The target is a Cro/Cl family transcriptional regulator, or one domain of it. The site is a patch of helices and loops mixing nonpolar and charged side chains.

Target sequence: MTDKELIKKLGGAKILGKYLGLKNPHQTVGNWGRRGIPARVRLDYPELFQTDSPPNLNVVQKKESQNGE

Starting antibody Fv: VH: QVQLQQPGAELVKPGASVKLSCKASGYTFTLYPMNWVKQRPGQGLEWIGNINPKNGKTHYNEKFKNKATLTVDTSSSTAYMQLSSLTSDDSAVYYCANIKPKSNYWGQGTLVTVSA VL: DIVMTQAAPSVPVTPGESVSISCRSSKSLVDEYLGSQLYWFLQRPGQSPQLLIYRASNRYSGVPDRFSGSGSGTAFTLRISRVEAEDVGVYYCLQSAQFPYTFGAGTKLELK

Here is the predicted structure of the unmutated complex.
């Protein structure tokens, strides 16, 4: 699975970037699809990037928003 | 529920070795490095090192490189730290911990008392 | 090794006041993408440390919003607004920018 495909599976560049708390989430993660996910990011989030079963962050964020009401 | 289970106490004699356990549950053990932290009574926290359970790779604080040995048993989801050549300076609480932005869990600590 | 300095060993406070706790690093903790690799922990008496703030300014899940972190690079501040009795304990900063990970010496928050 390429890093671009992994980013899509995680919920896309915007959703993943917001989950990670990045300053420019969409642009930064979009660049990762081309250049690869940085090693420091992989180490900080092994549950996203070092697993055969990456979570769908669209579902996780949607659940958290609904519970926050 | 993530849990890191540690025995409460160990009483050991000077010069001996002790092997401290940290049993993980509620998450995929091989995903997160296990960190070990020392705290002497009334003192601050010191990072000893960590171990990657997937491949056994370790990083040690140089201060503890000849004192502590970190291992894992992936079949039992248990991390271990062996402390060797114990002296009274080794009397402390020892924590195991996952230290990541979205996954931060600590054991309750094991009090090691080195007494003649 | 990166030296983490918490200059104040203790800070007295009256419940309801706001306080700030400082931490300085001997090197920049900035990661290009993730920001400053700095954590704040609280250790209450008899308990394990608990995470309050990661990457200098992000609250960990379940942490009340009266806790906030600020700073970047080498100088960091934890602010506690409207201090409550349960906030008593020792506050530690931790850097994870490079091995070995290093803690500050701690700042004890005490009620007056």
């Amino acid at each position: 699975m390429t890093d671009k495909e992994l980013i899509k599976k995680l919920g896309g560049a915007k959703i993943l970037g917001k989950y990670l708390g990045l300053k420019n989430p969409h642009q930064t993660v979009g660049n990762w699809g081309r250049r690869g996910i940085p090693a420091r990011v992989r180490l900080d989030y092994p549950e996203l990037f070092q697993t055969d079963s990456p979570p769908n962050l669209n579902v996780v964020q949607k659940k958290e928003s609904q519970n926050g009401e | 529920q993530v849990q890191l289970q540690q025995p409460g106490a160990e009483l050991v004699k000077p010069g001996a070795s002790v092997k401290l356990s940290c049993k993980a549950s509620g998450y995929t053990f091989t995903l997160y490095p296990m960190n070990w932290v020392k705290q002497r009574p009334g003192q601050g926290l010191e990072w000893i090192g960590n171990i990657n359970p997937k491949n056994g790779k370790t990083h040690y604080n140089e201060k503890f490189k000849n004192k502590a040995t970190l291992t894992v048993d992936t079949s039992s989801s248990t991390a271990y730290m062996q402390l060797s050549s114990l002296t009274s300076d080794d009397s402390a609480v020892y924590y195991c911990a996952n230290i990541k932005p979205k996954s931060n869990y600590w054991g309750q600590g094991t009090l090691v008392t080195v007494s003649a | 090794d990166i030296v983490m300095t918490q200059a104040a060993p203790s800070v007295p406070v009256t419940p309801g006041e706001s306080v700030s706790i400082s931490c300085r690093s001997s090197k920049s903790l900035v990661d290009e993408y993730l920001g400053s690799q700095l954590y704040w922990f609280l250790q209450r008496p008899g308990q394990s440390p608990q995470l309050l703030i990661y990457r200098a300014s992000n609250r960990y899940s379940g942490v009340p919003d009266r806790f906030s972190g600020s700073g970047s690079g080498t100088a960091f501040t934890l602010r506690i607004s409207r201090v409550e009795a349960e906030d008593v304990g020792v506050y530690y900063c931790l850097q994870s920018a490079q091995f070995p990970y290093t803690f500050g010496a701690g700042t004890k928050l005490e009620l007056k």

H: and L: mark the binder's heavy and light chains, each numbered sequentially; unprefixed residues are the target's. Nothing here has been made or tested: structures and binding effects alike are predictions. Each variant modifies the working design, the best so far, and replaces it only if predicted to bind better.

## Variant 1

Problem: L:D31, in CDR-L1, grazes R40. How does L:D31G compare with the starting design in affinity?

Solution: It is predicted to outperform it and becomes the working design. Glycine makes no lasting contact, but L:S96 gains a hydrogen bond to R40, H:K102 bonds to the Y19 backbone, and H:L31 meets Q50. L:Y33 leaves T28 and W32, and H:Y32 stops packing against E47. Removing aspartate may let the interface settle more favorably.

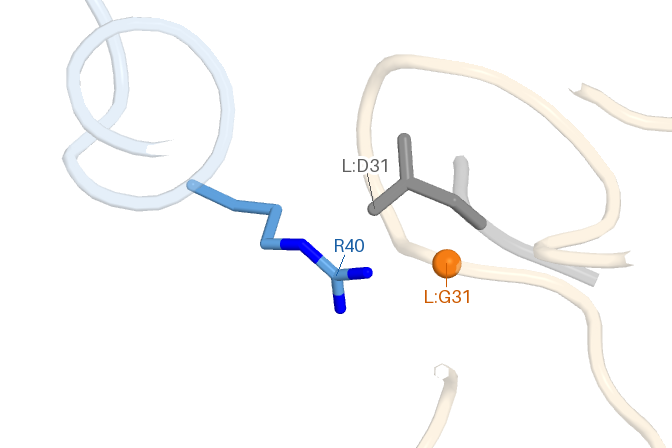
L:D31G beside R40, with the old side chain gray, the new one orange and target residues blue. These views use one predicted model apiece and draw its polar contacts as dashes; the text follows the consensus of the predictions, so the two can differ.

## Variant 2

Problem: L:Q37 in CDR-L1 hydrogen-bonds to and lies against R40, which L:A97 in CDR-L3 only brushes. Is L:Q37L/L:A97L a downgrade?

Solution: No, it is predicted to be a lateral move, and is not kept. Both leucines skim R40, and L:L37 also skims D44. New packing of L:L34 against R40 and D44 may offset the lost hydrogen bond.

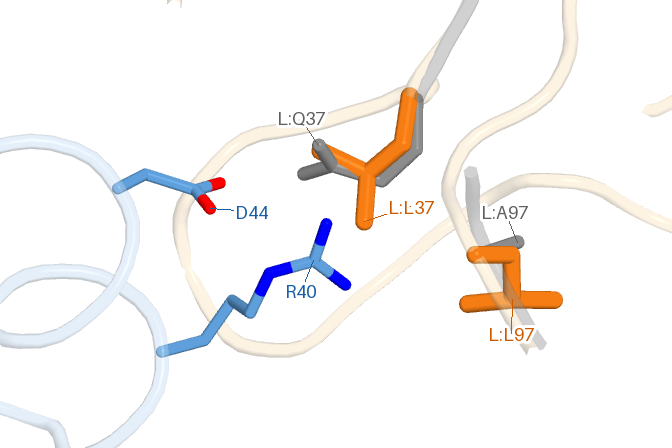
L:Q37L/L:A97L with R40 and D44.

## Variant 3

Problem: H:K54 in CDR-H2 grazes Q50, while L:R55 in CDR-L2 hydrogen-bonds to Y45 and the L20 backbone. Any binding benefit from H:K54L/L:R55M?

Solution: None; it is a large predicted liability, with no reliable placement on the target. Methionine cannot replace arginine's hydrogen bonds, a likely cause, though H:K54L may contribute.

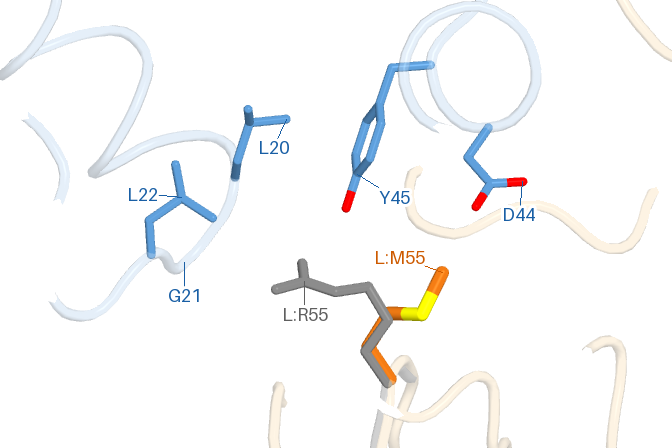
L:R55M overlaid on the working design's pose, near L20, D44 and Y45.

## Variant 4

Problem: L:L34 in CDR-L1 rests against V41, and framework residue L:Y54 brushes Y19 and Y45. Does L:L34A/L:Y54R improve binding?

Solution: No, a severe regression is predicted, and the binding geometry becomes uncertain. Alanine may be too short to cover V41, while arginine brings charge beside aromatic rings. Either could be responsible.

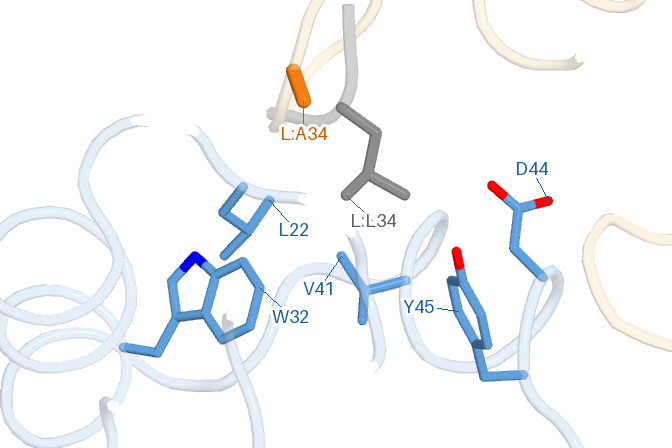
L:L34A near V41, D44 and Y45.

## Variant 5

Problem: H:Y32 in CDR-H1 lies against P46 and hydrogen-bonds to E47; H:P101 in CDR-H3 sits against D44 and Y45. Does H:Y32E/H:P101G help, hurt or do neither?

Solution: It hurts predicted binding badly, leaving no trustworthy complex. Glutamate could repel E47, and glycine gives up proline's packing surface and rigidity.

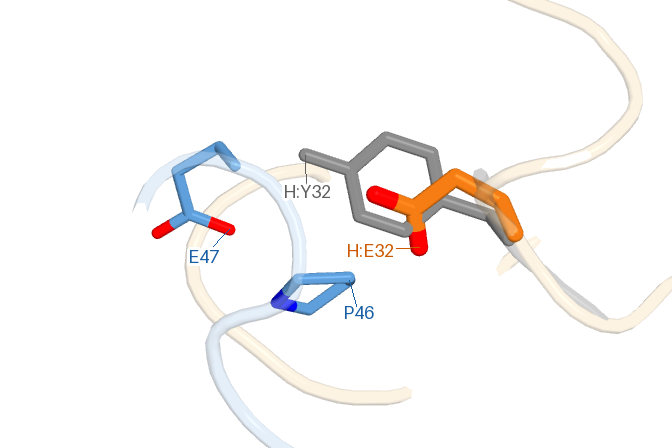
H:Y32E overlaid on the working design's pose, beside P46 and E47.

## Variant 6

Problem: H:K102 in CDR-H3 lies along Y19, Y45 and E47 and bonds to the Y19 backbone. L:Q37 hydrogen-bonds to R40. How does H:K102E/L:Q37E compare with the working design?

Solution: Its predicted affinity falls far short, and its placement is unclear. Glutamate might suit R40, so the charge reversal beside E47 is the likelier cause, though it is not isolated.

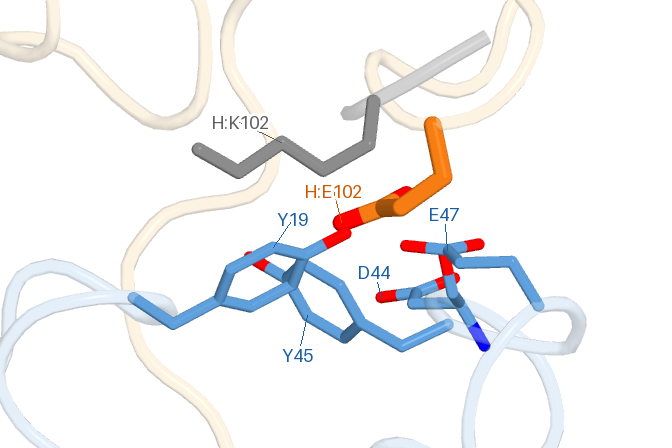
H:K102E overlaid on the working design's pose, near Y19, Y45 and E47.

## Variant 7

Problem: H:K100 in CDR-H3 forms a salt bridge with D44 and a hydrogen bond to the L43 backbone. Next door, H:P101 meets D44 and Y45. Should H:K100Y/H:P101H count as a downgrade?

Solution: Yes, a steep predicted one, without a dependable binding mode. Tyrosine cannot form the salt bridge, and replacing proline may reshape the loop.

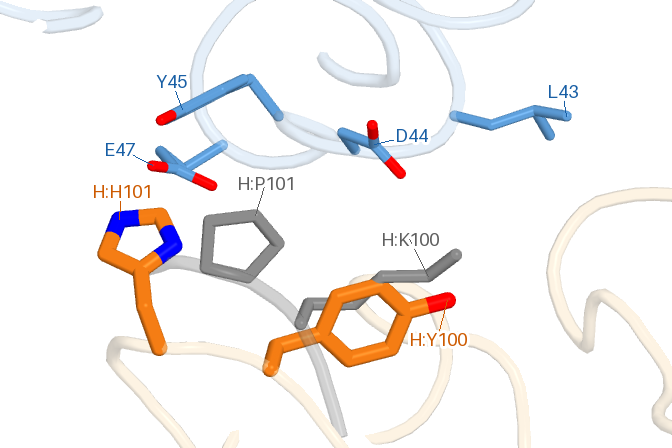
H:K100Y/H:P101H with L43, D44, Y45 and E47.

## Variant 8

Problem: H:P101 contacts D44 and Y45, and L:L34 covers V41. Does binding gain from H:P101I/L:L34V?

Solution: No, the pair is a major predicted liability, with no settled position on the target. Both replacements are nonpolar, which suggests that shape matters here as well as hydrophobicity.

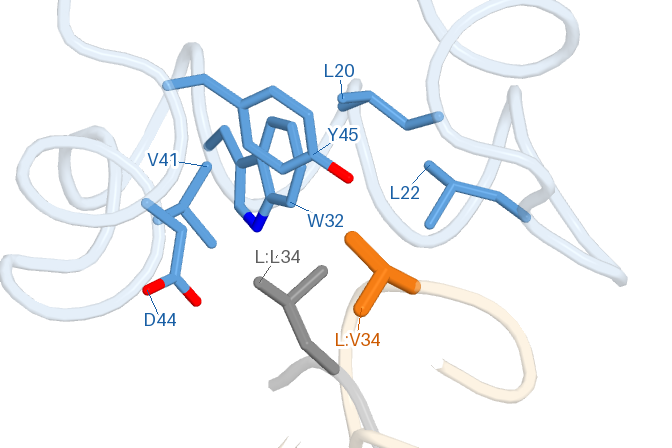
L:L34V near W32, V41 and Y45.

## Variant 9

Problem: In CDR-L1, L:Y33 leans on P38 and L:L34 on V41. Is L:Y33T/L:L34N an improvement?

Solution: No, predicted binding regresses sharply, and the interface cannot be modelled reliably. Small polar side chains probably cover this nonpolar patch poorly.

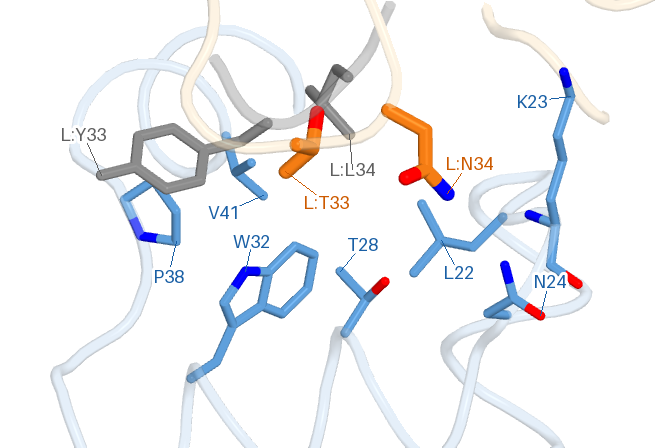
L:Y33T/L:L34N near W32, P38 and V41.

## Variant 10

Problem: H:Y32 engages P46 and E47, while L:R55 bonds to Y45 and the L20 backbone. Is H:Y32T/L:R55Y helpful, harmful or neutral?

Solution: It is predicted to be very harmful, and no clear binding mode emerges. Threonine lacks the ring's reach, and tyrosine probably cannot reproduce arginine's hydrogen bonding.

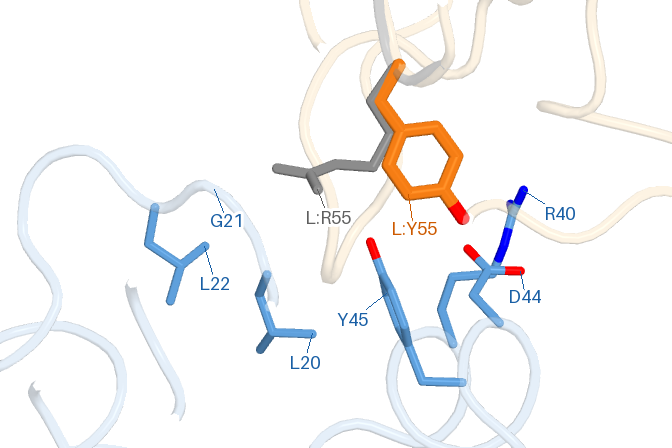
L:R55Y overlaid on the working design's pose, near L20 and Y45.

## Variant 11

Problem: L:N58 in CDR-L2 skims L20 and G21; L:Q98 in CDR-L3 has no lasting target contact. How does L:N58F/L:Q98E compare with the working design?

Solution: It is predicted to outperform it by a wide margin, and both substitutions carry forward. L:F58 settles against G21, while L:E98 stays off the target. L:Y33 regains W32 and L:L34 meets D44, though H:K102 loses its Y19 backbone bond. Glycine's exposed backbone plausibly suits a flat ring, but neither substitution is tested alone.

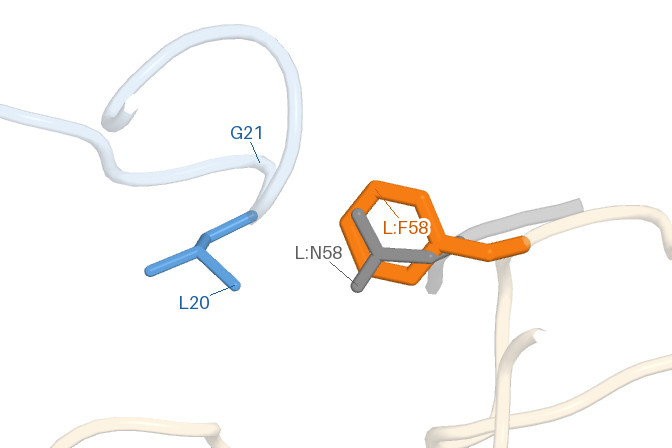
L:N58F beside L20 and G21.

## Variant 12

Problem: L:L34 now nestles against V41, D44 and Y45, while L:S61 in CDR-L2 makes no consistent contact. Is L:L34I/L:S61Y a step down?

Solution: Yes, a large predicted one. L:I34 keeps only D44, while L:Y61 lies against and hydrogen-bonds to E64. H:K102 regains its Y19 bond but leaves E47, and L:Y33 leaves W32. Isoleucine's branching near the backbone probably spoils the fit, although L:S61Y may share the cost.

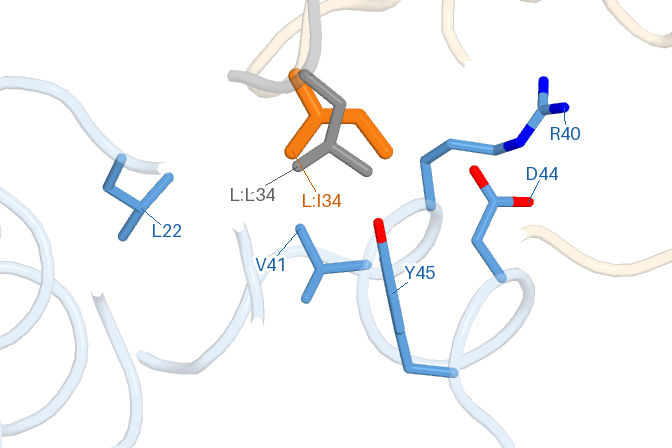
L:L34I near V41, D44 and Y45.

## Variant 13

Problem: H:K100 bonds to D44 and the L43 backbone, and L:L34 touches V41, D44 and Y45. Any benefit from H:K100S/L:L34V?

Solution: None; predicted binding suffers heavily, and the complex is poorly defined. Serine lacks lysine's charge and reach, and valine may leave a gap beside V41.

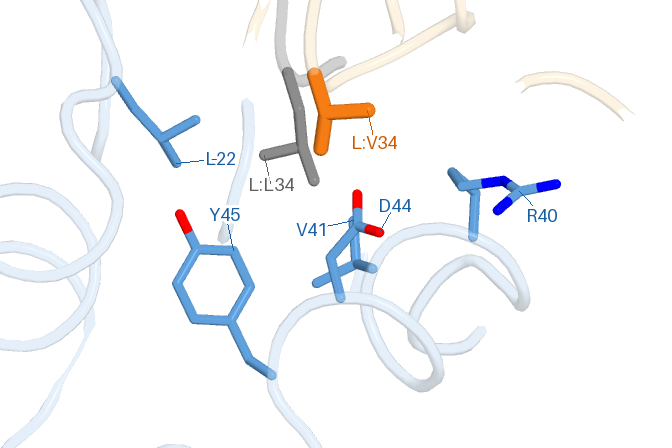
L:L34V near R40, V41, D44 and Y45.

## Variant 14

Problem: Neither H:N52 in CDR-H2 nor L:G31 touches the target consistently. Does H:N52D/L:G31H improve binding?

Solution: Yes, an improvement is predicted, and both substitutions join the working design. L:H31 lies against R40, as does L:L34, which leaves Y45. H:D52 stays off the target, but nearby H:K54 gains a hydrogen bond to Q50. Histidine may stack with arginine, and aspartate may orient the lysine; their contributions cannot be separated.

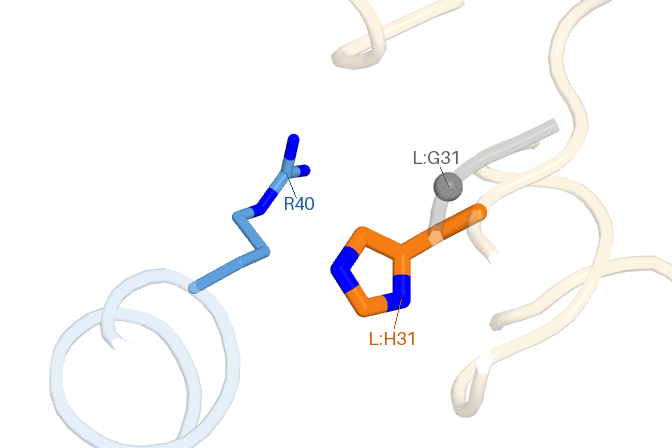
L:G31H beside R40.

## Variant 15

Problem: H:Y32 rests against P46 and E47 and bonds to the latter; H:K100 holds D44 and the L43 backbone. Does H:Y32A/H:K100H help, hurt or change nothing?

Solution: It hurts predicted binding greatly, leaving the orientation in doubt. Alanine removes the ring and hydroxyl, and histidine, shorter and mostly uncharged, probably cannot sustain the salt bridge.

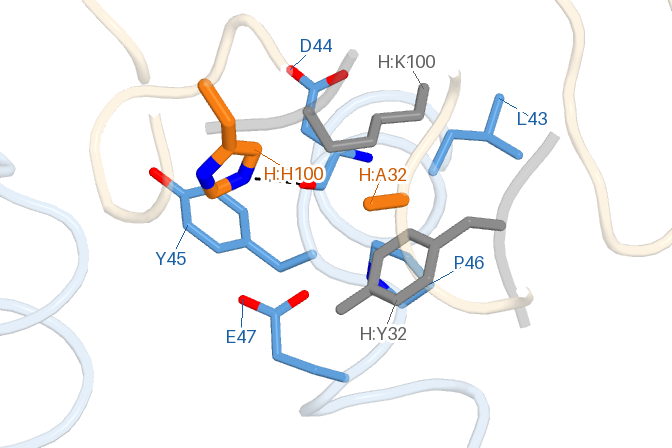
H:Y32A/H:K100H with L43, D44, Y45, P46 and E47.

## What this target wants

The best design is variant 14, carrying H:N52D/L:D31H/L:N58F/L:Q98E relative to the start. It is predicted to bind far better, with a confidently modelled interface.

Final sequence: VH: QVQLQQPGAELVKPGASVKLSCKASGYTFTLYPMNWVKQRPGQGLEWIGNIDPKNGKTHYNEKFKNKATLTVDTSSSTAYMQLSSLTSDDSAVYYCANIKPKSNYWGQGTLVTVSA VL: DIVMTQAAPSVPVTPGESVSISCRSSKSLVHEYLGSQLYWFLQRPGQSPQLLIYRASFRYSGVPDRFSGSGSGTAFTLRISRVEAEDVGVYYCLQSAEFPYTFGAGTKLELK

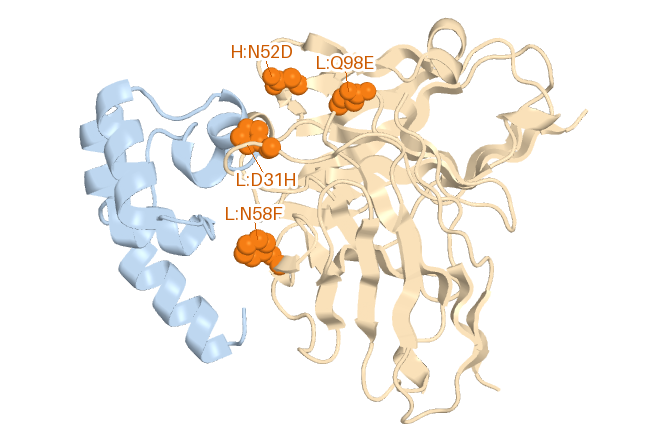
The final complex, with the target pale blue, the binder pale orange and side chains differing from the start as orange spheres.

The predictions favor long, positive side chains at H:K100 for D44, H:K102 beside Y19 and E47, and L:R55 for Y45 and the L20 backbone. They favor rings at H:Y32 against P46 and E47, L:Y33 against W32 and P38, and L:F58 over G21, with H:P101 against Y45 and leucine specifically at L:L34 against V41. Around R40, they favor L:H31 for packing and L:S96 for hydrogen bonding, while L:Q37 appears more replaceable.

They disfavor aspartate at L:31, acidic residues facing E47, removing the charge that meets D44, and shortening or reshaping L:L34. Most of these preferences rest on paired substitutions, so each individual assignment remains an inference.